Researcher: How does a binder cover a patch of greasy side chains while accommodating the acidic and basic residues around it? That is the problem at this site on a RelE/StbE family addiction module toxin from Pseudomonadota. The binder is a nanobody, numbered sequentially along its chain.

The target sequence is MKRLQWDDRALADLEDIATYLAADSPNAARRVVGDIRAVALLLETSPLFGRKTSKPLVRKLVLFRRPYILTYAVEGDEVRILSVIHQRRNRH

The starting nanobody is DVQLVESGGGLVQPGGSLRLSCAASESTISPLIMAWYRQGPGEQRELVAVIDSGGSPDYADSVKGRFTISRDNAKNMVYLLMSNLRPEDTAVYYCNRGPKAPWGQGTQVTVSS

The two are predicted to dock like this:
């Protein structure tokens, strides 16, 4: 089992997502943020669930709706969440 | 405390299909993500599929395109439709809401000719 850590960038990303969604629906913002955090916790026991990237030790998990892309590193006994970005930010 | 009961496993030939069910006994699963795990002989339990509270799924690469996770929040049910089964899919399958939650008994899936 790995320890889950969040980089400052990833925490800021999560707050940006919450703020964006809350403009329309505070309840939707809370559900989406909660789902992202819950999926990240699954990586403690399933760190290889995301797809490999071209960067060593870095993996990507495409989340659900409007897909959010969770980028994380698996290193030693740690899973480190590096970023959470929304697909529509011109990342085709 | 939510108790989850897995069912629908069995013996099936390669290329066959099975639909697994996961029933919650007391509380709603509606606000929770839900997941299917599996554990093969002598192996560690691995996450194979996850579905968010709104019904959006994701999968491990090993089952993508062959397995479909779904949920029916009104019935407190989660399903795993497994298609084009292979011998390496042989395992006990578990549903769960997270790795800290209590595990059920699981349901055995055996893929053998």
């Amino acid at each position: 089992m790995k320890r889950l850590q969040w980089d400052d960038r990833a925490l800021a990303d999560l707050e940006d997502i919450a703020t964006y969604l809350a403009a329309d629906s505070p309840n939707a913002a809370r559900r989406v943020v909660g789902d992202i955090r819950a999926v990240a916790l699954l990586l403690e026991t399933s760190p290889l669930f995301g797809r490999k990237t071209s960067k060593p030790l870095v993996r990507k998990l495409v989340l659900f709706r409007r897909p959010y892309i969770l980028t994380y590193a698996v290193e030693g006994d740690e899973v480190r969440i590096l970023s959470v970005i929304h697909q529509r930010r011109n990342r085709h | 405390d939510v108790q989850l009961v897995e069912s629908g496993g069995g013996l099936v030939q390669p290329g066959g299909s099975l639909r697994l069910s996961c029933a919650a006994s007391e509380s709603t699963i509606s606000p929770l993500i839900m997941a299917w795990y599996r554990q093969g002989p002598g192996e560690q339990r691995e996450l194979v599929a996850v579905i968010d509270s709104g019904g959006s799924p994701d999968y491990a690469d090993s089952v993508k395109g062959r397995f479909t996770i779904s949920r029916d929040n009104a019935k407190n049910m989660v399903y795993l439709l497994m298609s084009n089964l292979r011998p390496e899919d042989t395992a006990v399958y578990y549903c769960n809401r997270g790795p800290k939650a209590p595990w059920g008994q699981g349901t055995q899936v055996t893929v053998s000719s």

Modeller: The structures are computed, and every binding effect is a prediction rather than a measurement. At the start, binder I33 in CDR1 lies against a target helix at D35, A38, V39 and L42. Binder L47 and V50 cover target L42 and F49. In CDR2, binder S53 hydrogen-bonds to target D35, with binder D52 close to the same carboxylate.

Researcher: Is K100D, in CDR3, something I'd regret ordering, binding-wise?

Modeller: Not really; predicted binding is about unchanged. Binder K100 has no steady partner, whereas the aspartate rests against target V39 and F64 and hydrogen-bonds to the backbone of F64 and R65. But the nanobody docks differently, so these contacts aren't simply added to the old interface. The starting sequence remains the best design so far.

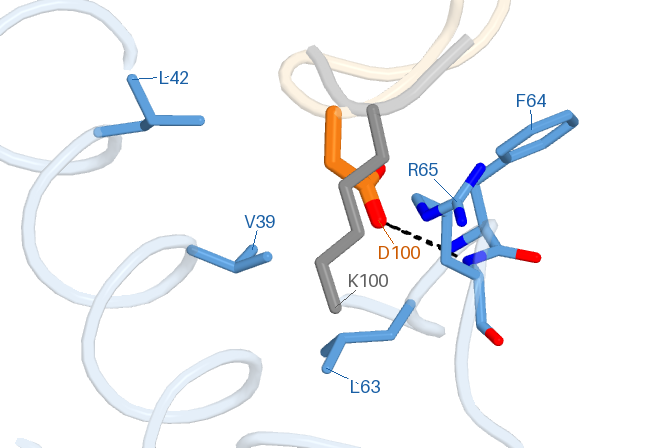
K100D near target V39, F64 and R65, with the old binder laid onto the new pose, the old side chain gray, the new one orange and target residues blue. Dashes in these pictures mark polar contacts in a single prediction; a bond that most other predictions lack is treated as absent in the text.

Researcher: After D58L, in CDR2, does the nanobody bind more or less avidly?

Modeller: Far more avidly, the prediction says. The aspartate only skims target F49, L61, V62 and F64, while leucine settles against F49 and L63. A carboxylate is costly to strip of water, so leucine probably suits these nonpolar surroundings better. Binder S53 also gains a backbone hydrogen bond to target D35, and binder K64 no longer sits near the like-charged target R51. D58L is carried forward.

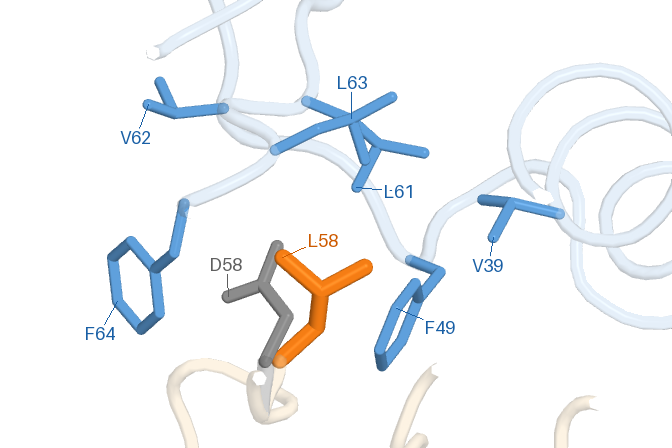
D58L with target V39, F49, L61, V62, L63 and F64.

Researcher: On that background, would D52R likely compromise the binder's hold?

Modeller: Yes, the predicted hold is far weaker. Replacing an acid beside target D35 with a base sounds attractive, but arginine leans on D35 and F64 without forming a salt bridge. Binder I33 loses target L42, and binder S53 loses its backbone hydrogen bond. The long side chain may be displacing its neighbours.

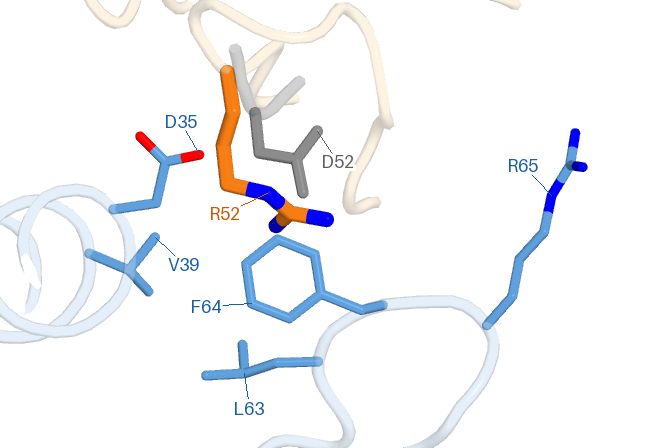
D52R with target D35, F64 and R65.

Researcher: Your verdict on K100R: a help, a hindrance, or neither?

Modeller: Neither, as predicted. In the best design so far, the lysine just grazes target E44, and arginine makes a salt bridge there. Binder D61 also pairs with target R51, though binder K64 returns near that positive charge. Water competes well for surface charges, which may explain the lack of gain. The lysine stays.

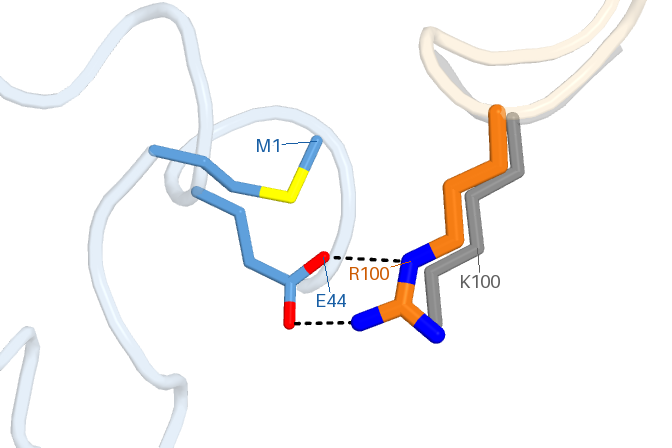
K100R with target M1 and E44.

Researcher: Would I regret ordering I33R?

Modeller: Probably; computed binding gets much worse. Isoleucine fits against target D35, A38, V39 and L42, whereas arginine only brushes A38 and L42. Binder V50 also loses target F49, and target D35 loses its packing with binder D52 and its bond to the S53 backbone. A long, charged residue seems ill suited to this mostly nonpolar helix face.

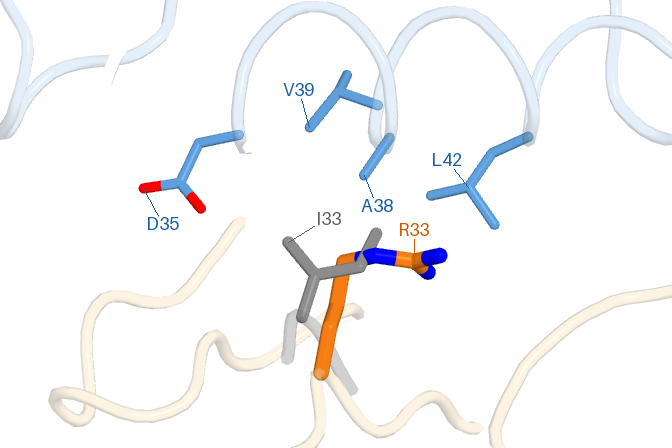
I33R with target D35, A38, V39 and L42.

Researcher: Is binding more or less avid after Y59F, in CDR2?

Modeller: Apparently neither; modelled binding looks unchanged. Either ring makes only glancing contact with target F49, so the hydroxyl seems dispensable. Binder K64 moves near target R51 with no evident net cost. The tyrosine is retained.

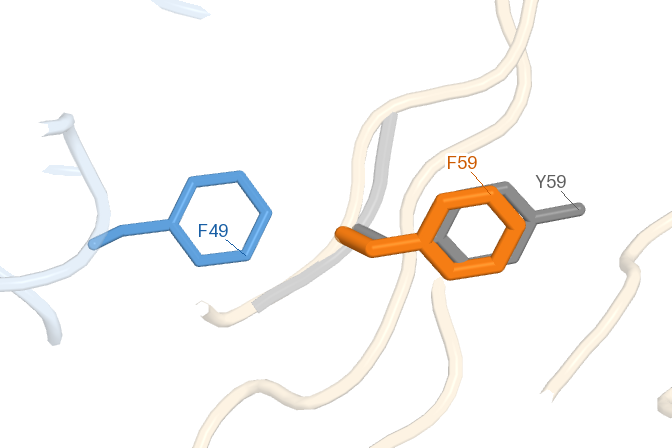
Y59F with target F49.

Researcher: Would L58H loosen the hold on the target?

Modeller: Yes, it is expected to loosen it greatly. Leucine lies against target F49 and L63; histidine keeps F49 but trades L63 for L61. A flat, polar ring is probably a poor substitute for an aliphatic side chain here, even though it still reaches the target.

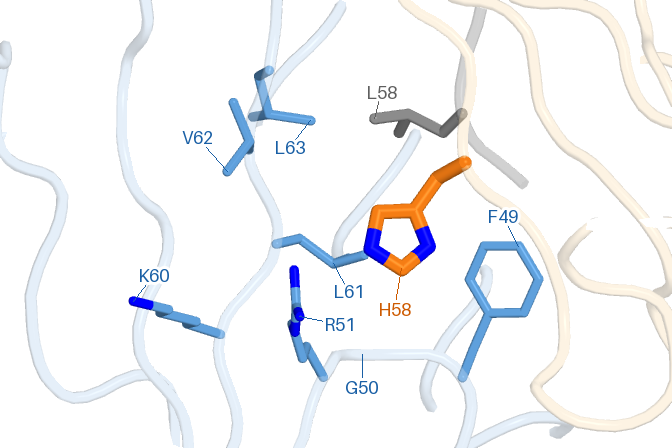
L58H with target F49, L61 and L63.

Researcher: Is S53N a help, a hindrance, or neither?

Modeller: A hindrance to predicted binding. Serine hydrogen-bonds to target D35 through its hydroxyl and its backbone, while asparagine keeps no stable contact. An amide can donate hydrogen bonds too, so the trouble is probably length and geometry.

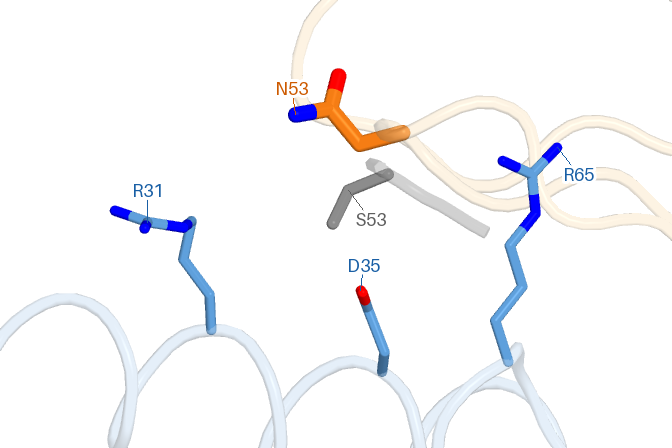
S53N with target R31, D35 and R65.

Researcher: And is S53L an order I'd regret?

Modeller: Probably; predicted binding falls sharply. Leucine gives up the hydrogen bonds to target D35 and merely grazes target R31. Binder I33 slips off target V39, and binder D52 stops resting on D35. The salt bridge from binder D61 to target R51 appears, with binder K64 nearby, but evidently can't compensate.

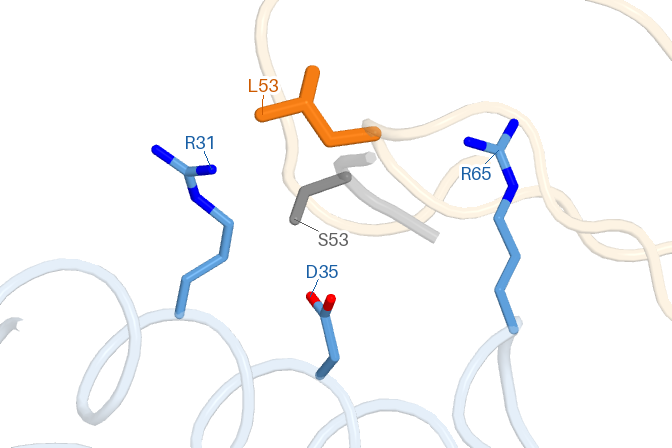
S53L with target R31, D35 and R65.

Researcher: After I33Y, does the nanobody bind more or less avidly?

Modeller: Much less avidly, as modelled. Tyrosine keeps target A38 and L42 but loses D35 and V39. Its large, rigid ring presumably can't follow the helix surface as isoleucine does.

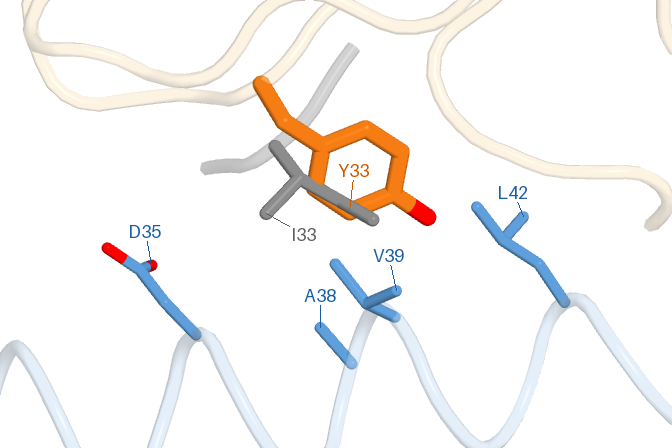
I33Y with target D35, A38, V39 and L42.

Researcher: Would S53D compromise the hold?

Modeller: Yes, severely, by prediction. Serine's hydrogen bonds disappear, leaving only faint contact with target R31 and D35. Aspartate replaces a donor with a negative charge near the target's carboxylate, so repulsion probably adds to the loss.

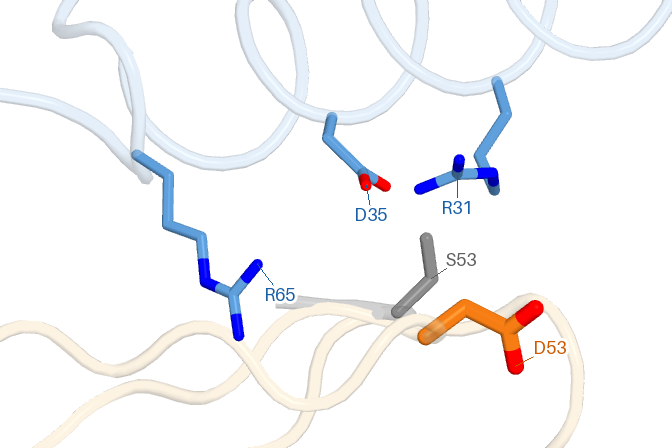
S53D with target R31, D35 and R65.

Researcher: What's your verdict on S56Y, in CDR2?

Modeller: Neither help nor hindrance to computed binding. Serine already touches target F64, and tyrosine extends that contact to R65. There seems to be room for a ring but little reward, so serine stays.

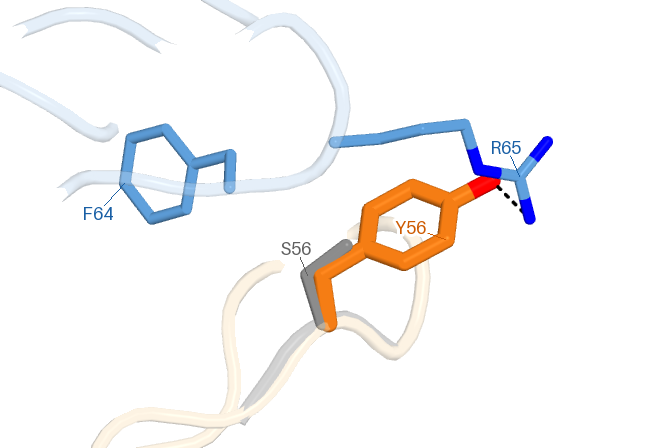
S56Y with target F64 and R65.

Researcher: Would I be sorry to have ordered I33L?

Modeller: Probably; binding is predicted to worsen. Leucine retains target A38, V39 and L42 but loses D35. These side chains are isomers of similar hydrophobicity, which suggests that shape matters, with isoleucine's branch near the backbone fitting this helix better.

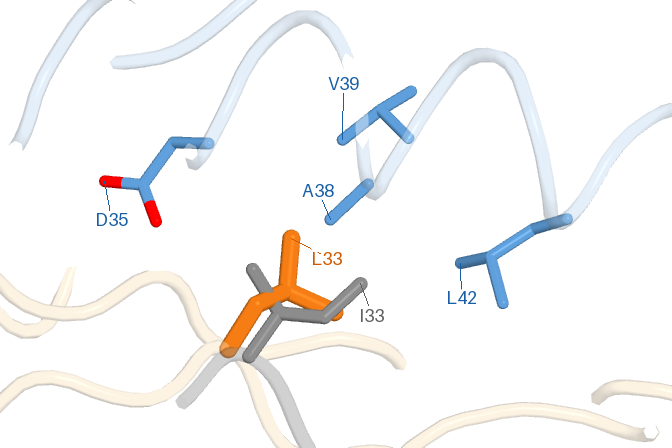
I33L with target D35, A38, V39 and L42.

Researcher: Does D52T make binding more or less avid?

Modeller: More avid, according to the prediction. Threonine keeps contact with target D35, removes the like charge beside it, and also reaches target F64. Binder D61 gains its salt bridge to target R51, with binder K64 close by, but that arrangement also appears in steps that bring no gain. The likelier explanation is relief of repulsion without arginine's bulk. D52T joins D58L in the best design so far.

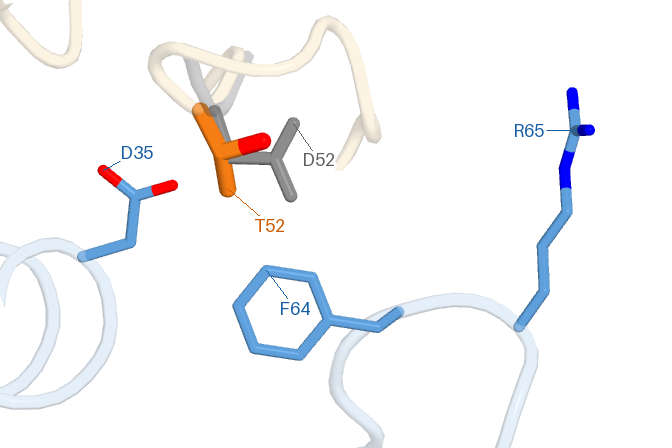
D52T with target D35, F64 and R65.

Researcher: With both in place, would G98N, in CDR3, weaken the hold?

Modeller: Unlikely; the modelled hold stays about the same. Glycine and asparagine each scarcely reach target L42, so the added side chain appears to find nothing useful. It isn't kept.

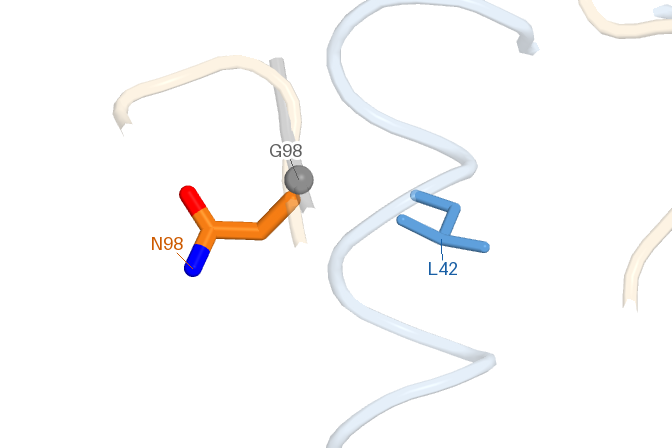
G98N with target L42.

Researcher: Could you give me your verdict on P99S, next door?

Modeller: No real effect on predicted binding. Proline and serine both rest against target T45, suggesting that this contact doesn't need proline's ring. The best design so far keeps P99.

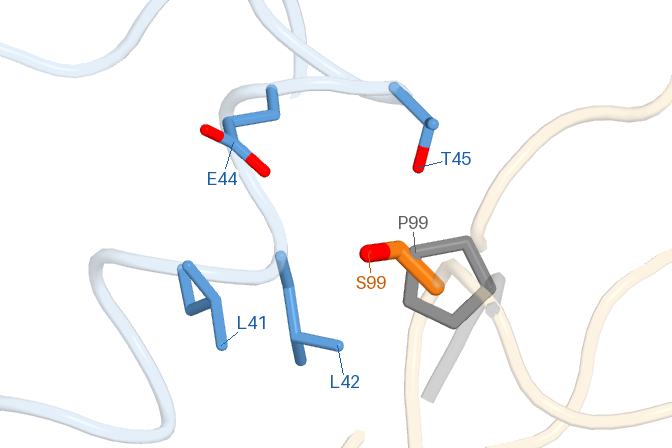
P99S with target L41, L42, E44 and T45.

Researcher: Is Y59K something I'd regret ordering?

Modeller: Not really; expected binding is unchanged. Lysine, like tyrosine, only skirts target F49. Together with Y59F, that suggests this side chain contributes little to the interface. The mutation isn't carried forward.

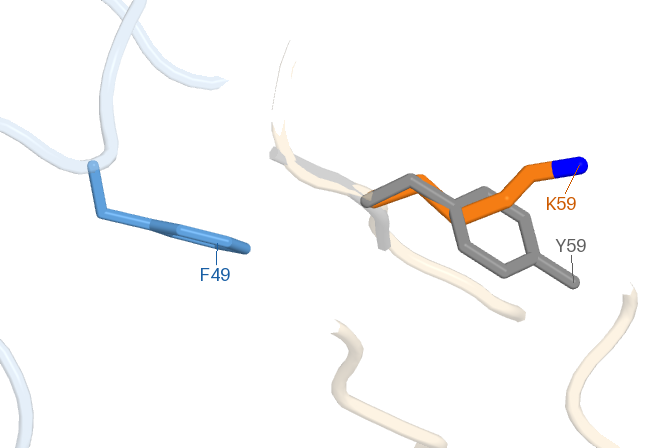
Y59K with target F49.

Researcher: After L58F, is the target bound more or less avidly?

Modeller: Far less avidly, in the prediction. In the best design so far, leucine nestles against target V39, F49 and L63, and phenylalanine loses V39. Binder D61 gains packing against target R51, but binder I33 loses target D35, binder T52 loses target F64, and binder S53 loses its backbone hydrogen bond. The larger ring may wedge the surfaces apart.

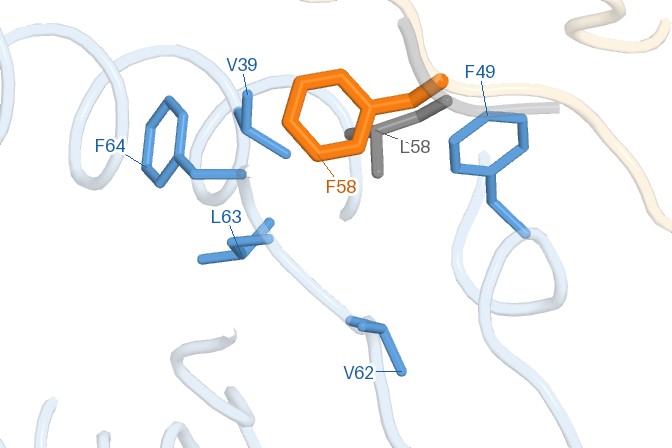
L58F with target V39, F49, L63 and F64.

Researcher: Which design comes out best overall?

Modeller: The one carrying D52T/D58L. It is predicted to bind far better than the start, and its interface is modelled with confidence.

Its sequence is DVQLVESGGGLVQPGGSLRLSCAASESTISPLIMAWYRQGPGEQRELVAVITSGGSPLYADSVKGRFTISRDNAKNMVYLLMSNLRPEDTAVYYCNRGPKAPWGQGTQVTVSS

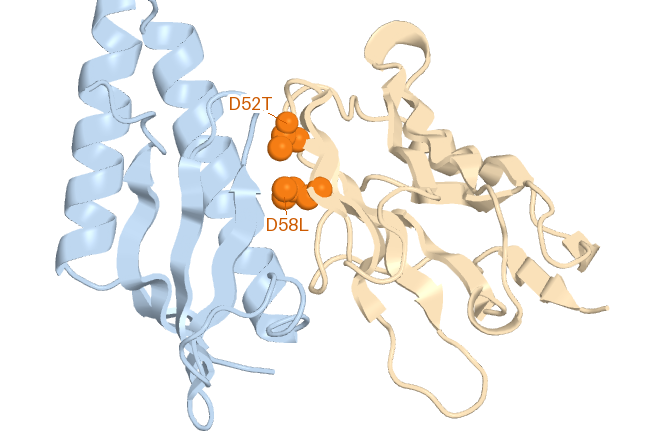
The whole final complex, with the target pale blue, the binder pale orange and the D52T/D58L side chains as orange spheres.

Researcher: So what does this target want from a binder?

Modeller: The predictions favor closely fitted aliphatic side chains at the centre: isoleucine at binder position 33 against the target helix, and leucine at 58 against target V39, F49 and L63. Binder L47, V50 and A60 also cover target F49, though no mutation tests them. Beside target D35, the preference is for small, neutral hydroxyl residues, with serine at binder position 53 for hydrogen bonding and threonine at 52.

Binder positions 56, 59, 98, 99 and 100 tolerate the mutations tried, but extra contacts there bring no predicted gain. The predictions argue against charges or aromatic rings at 33 and 58, even leucine at 33, anything longer than serine at 53, and either an acid or a bulky arginine at 52.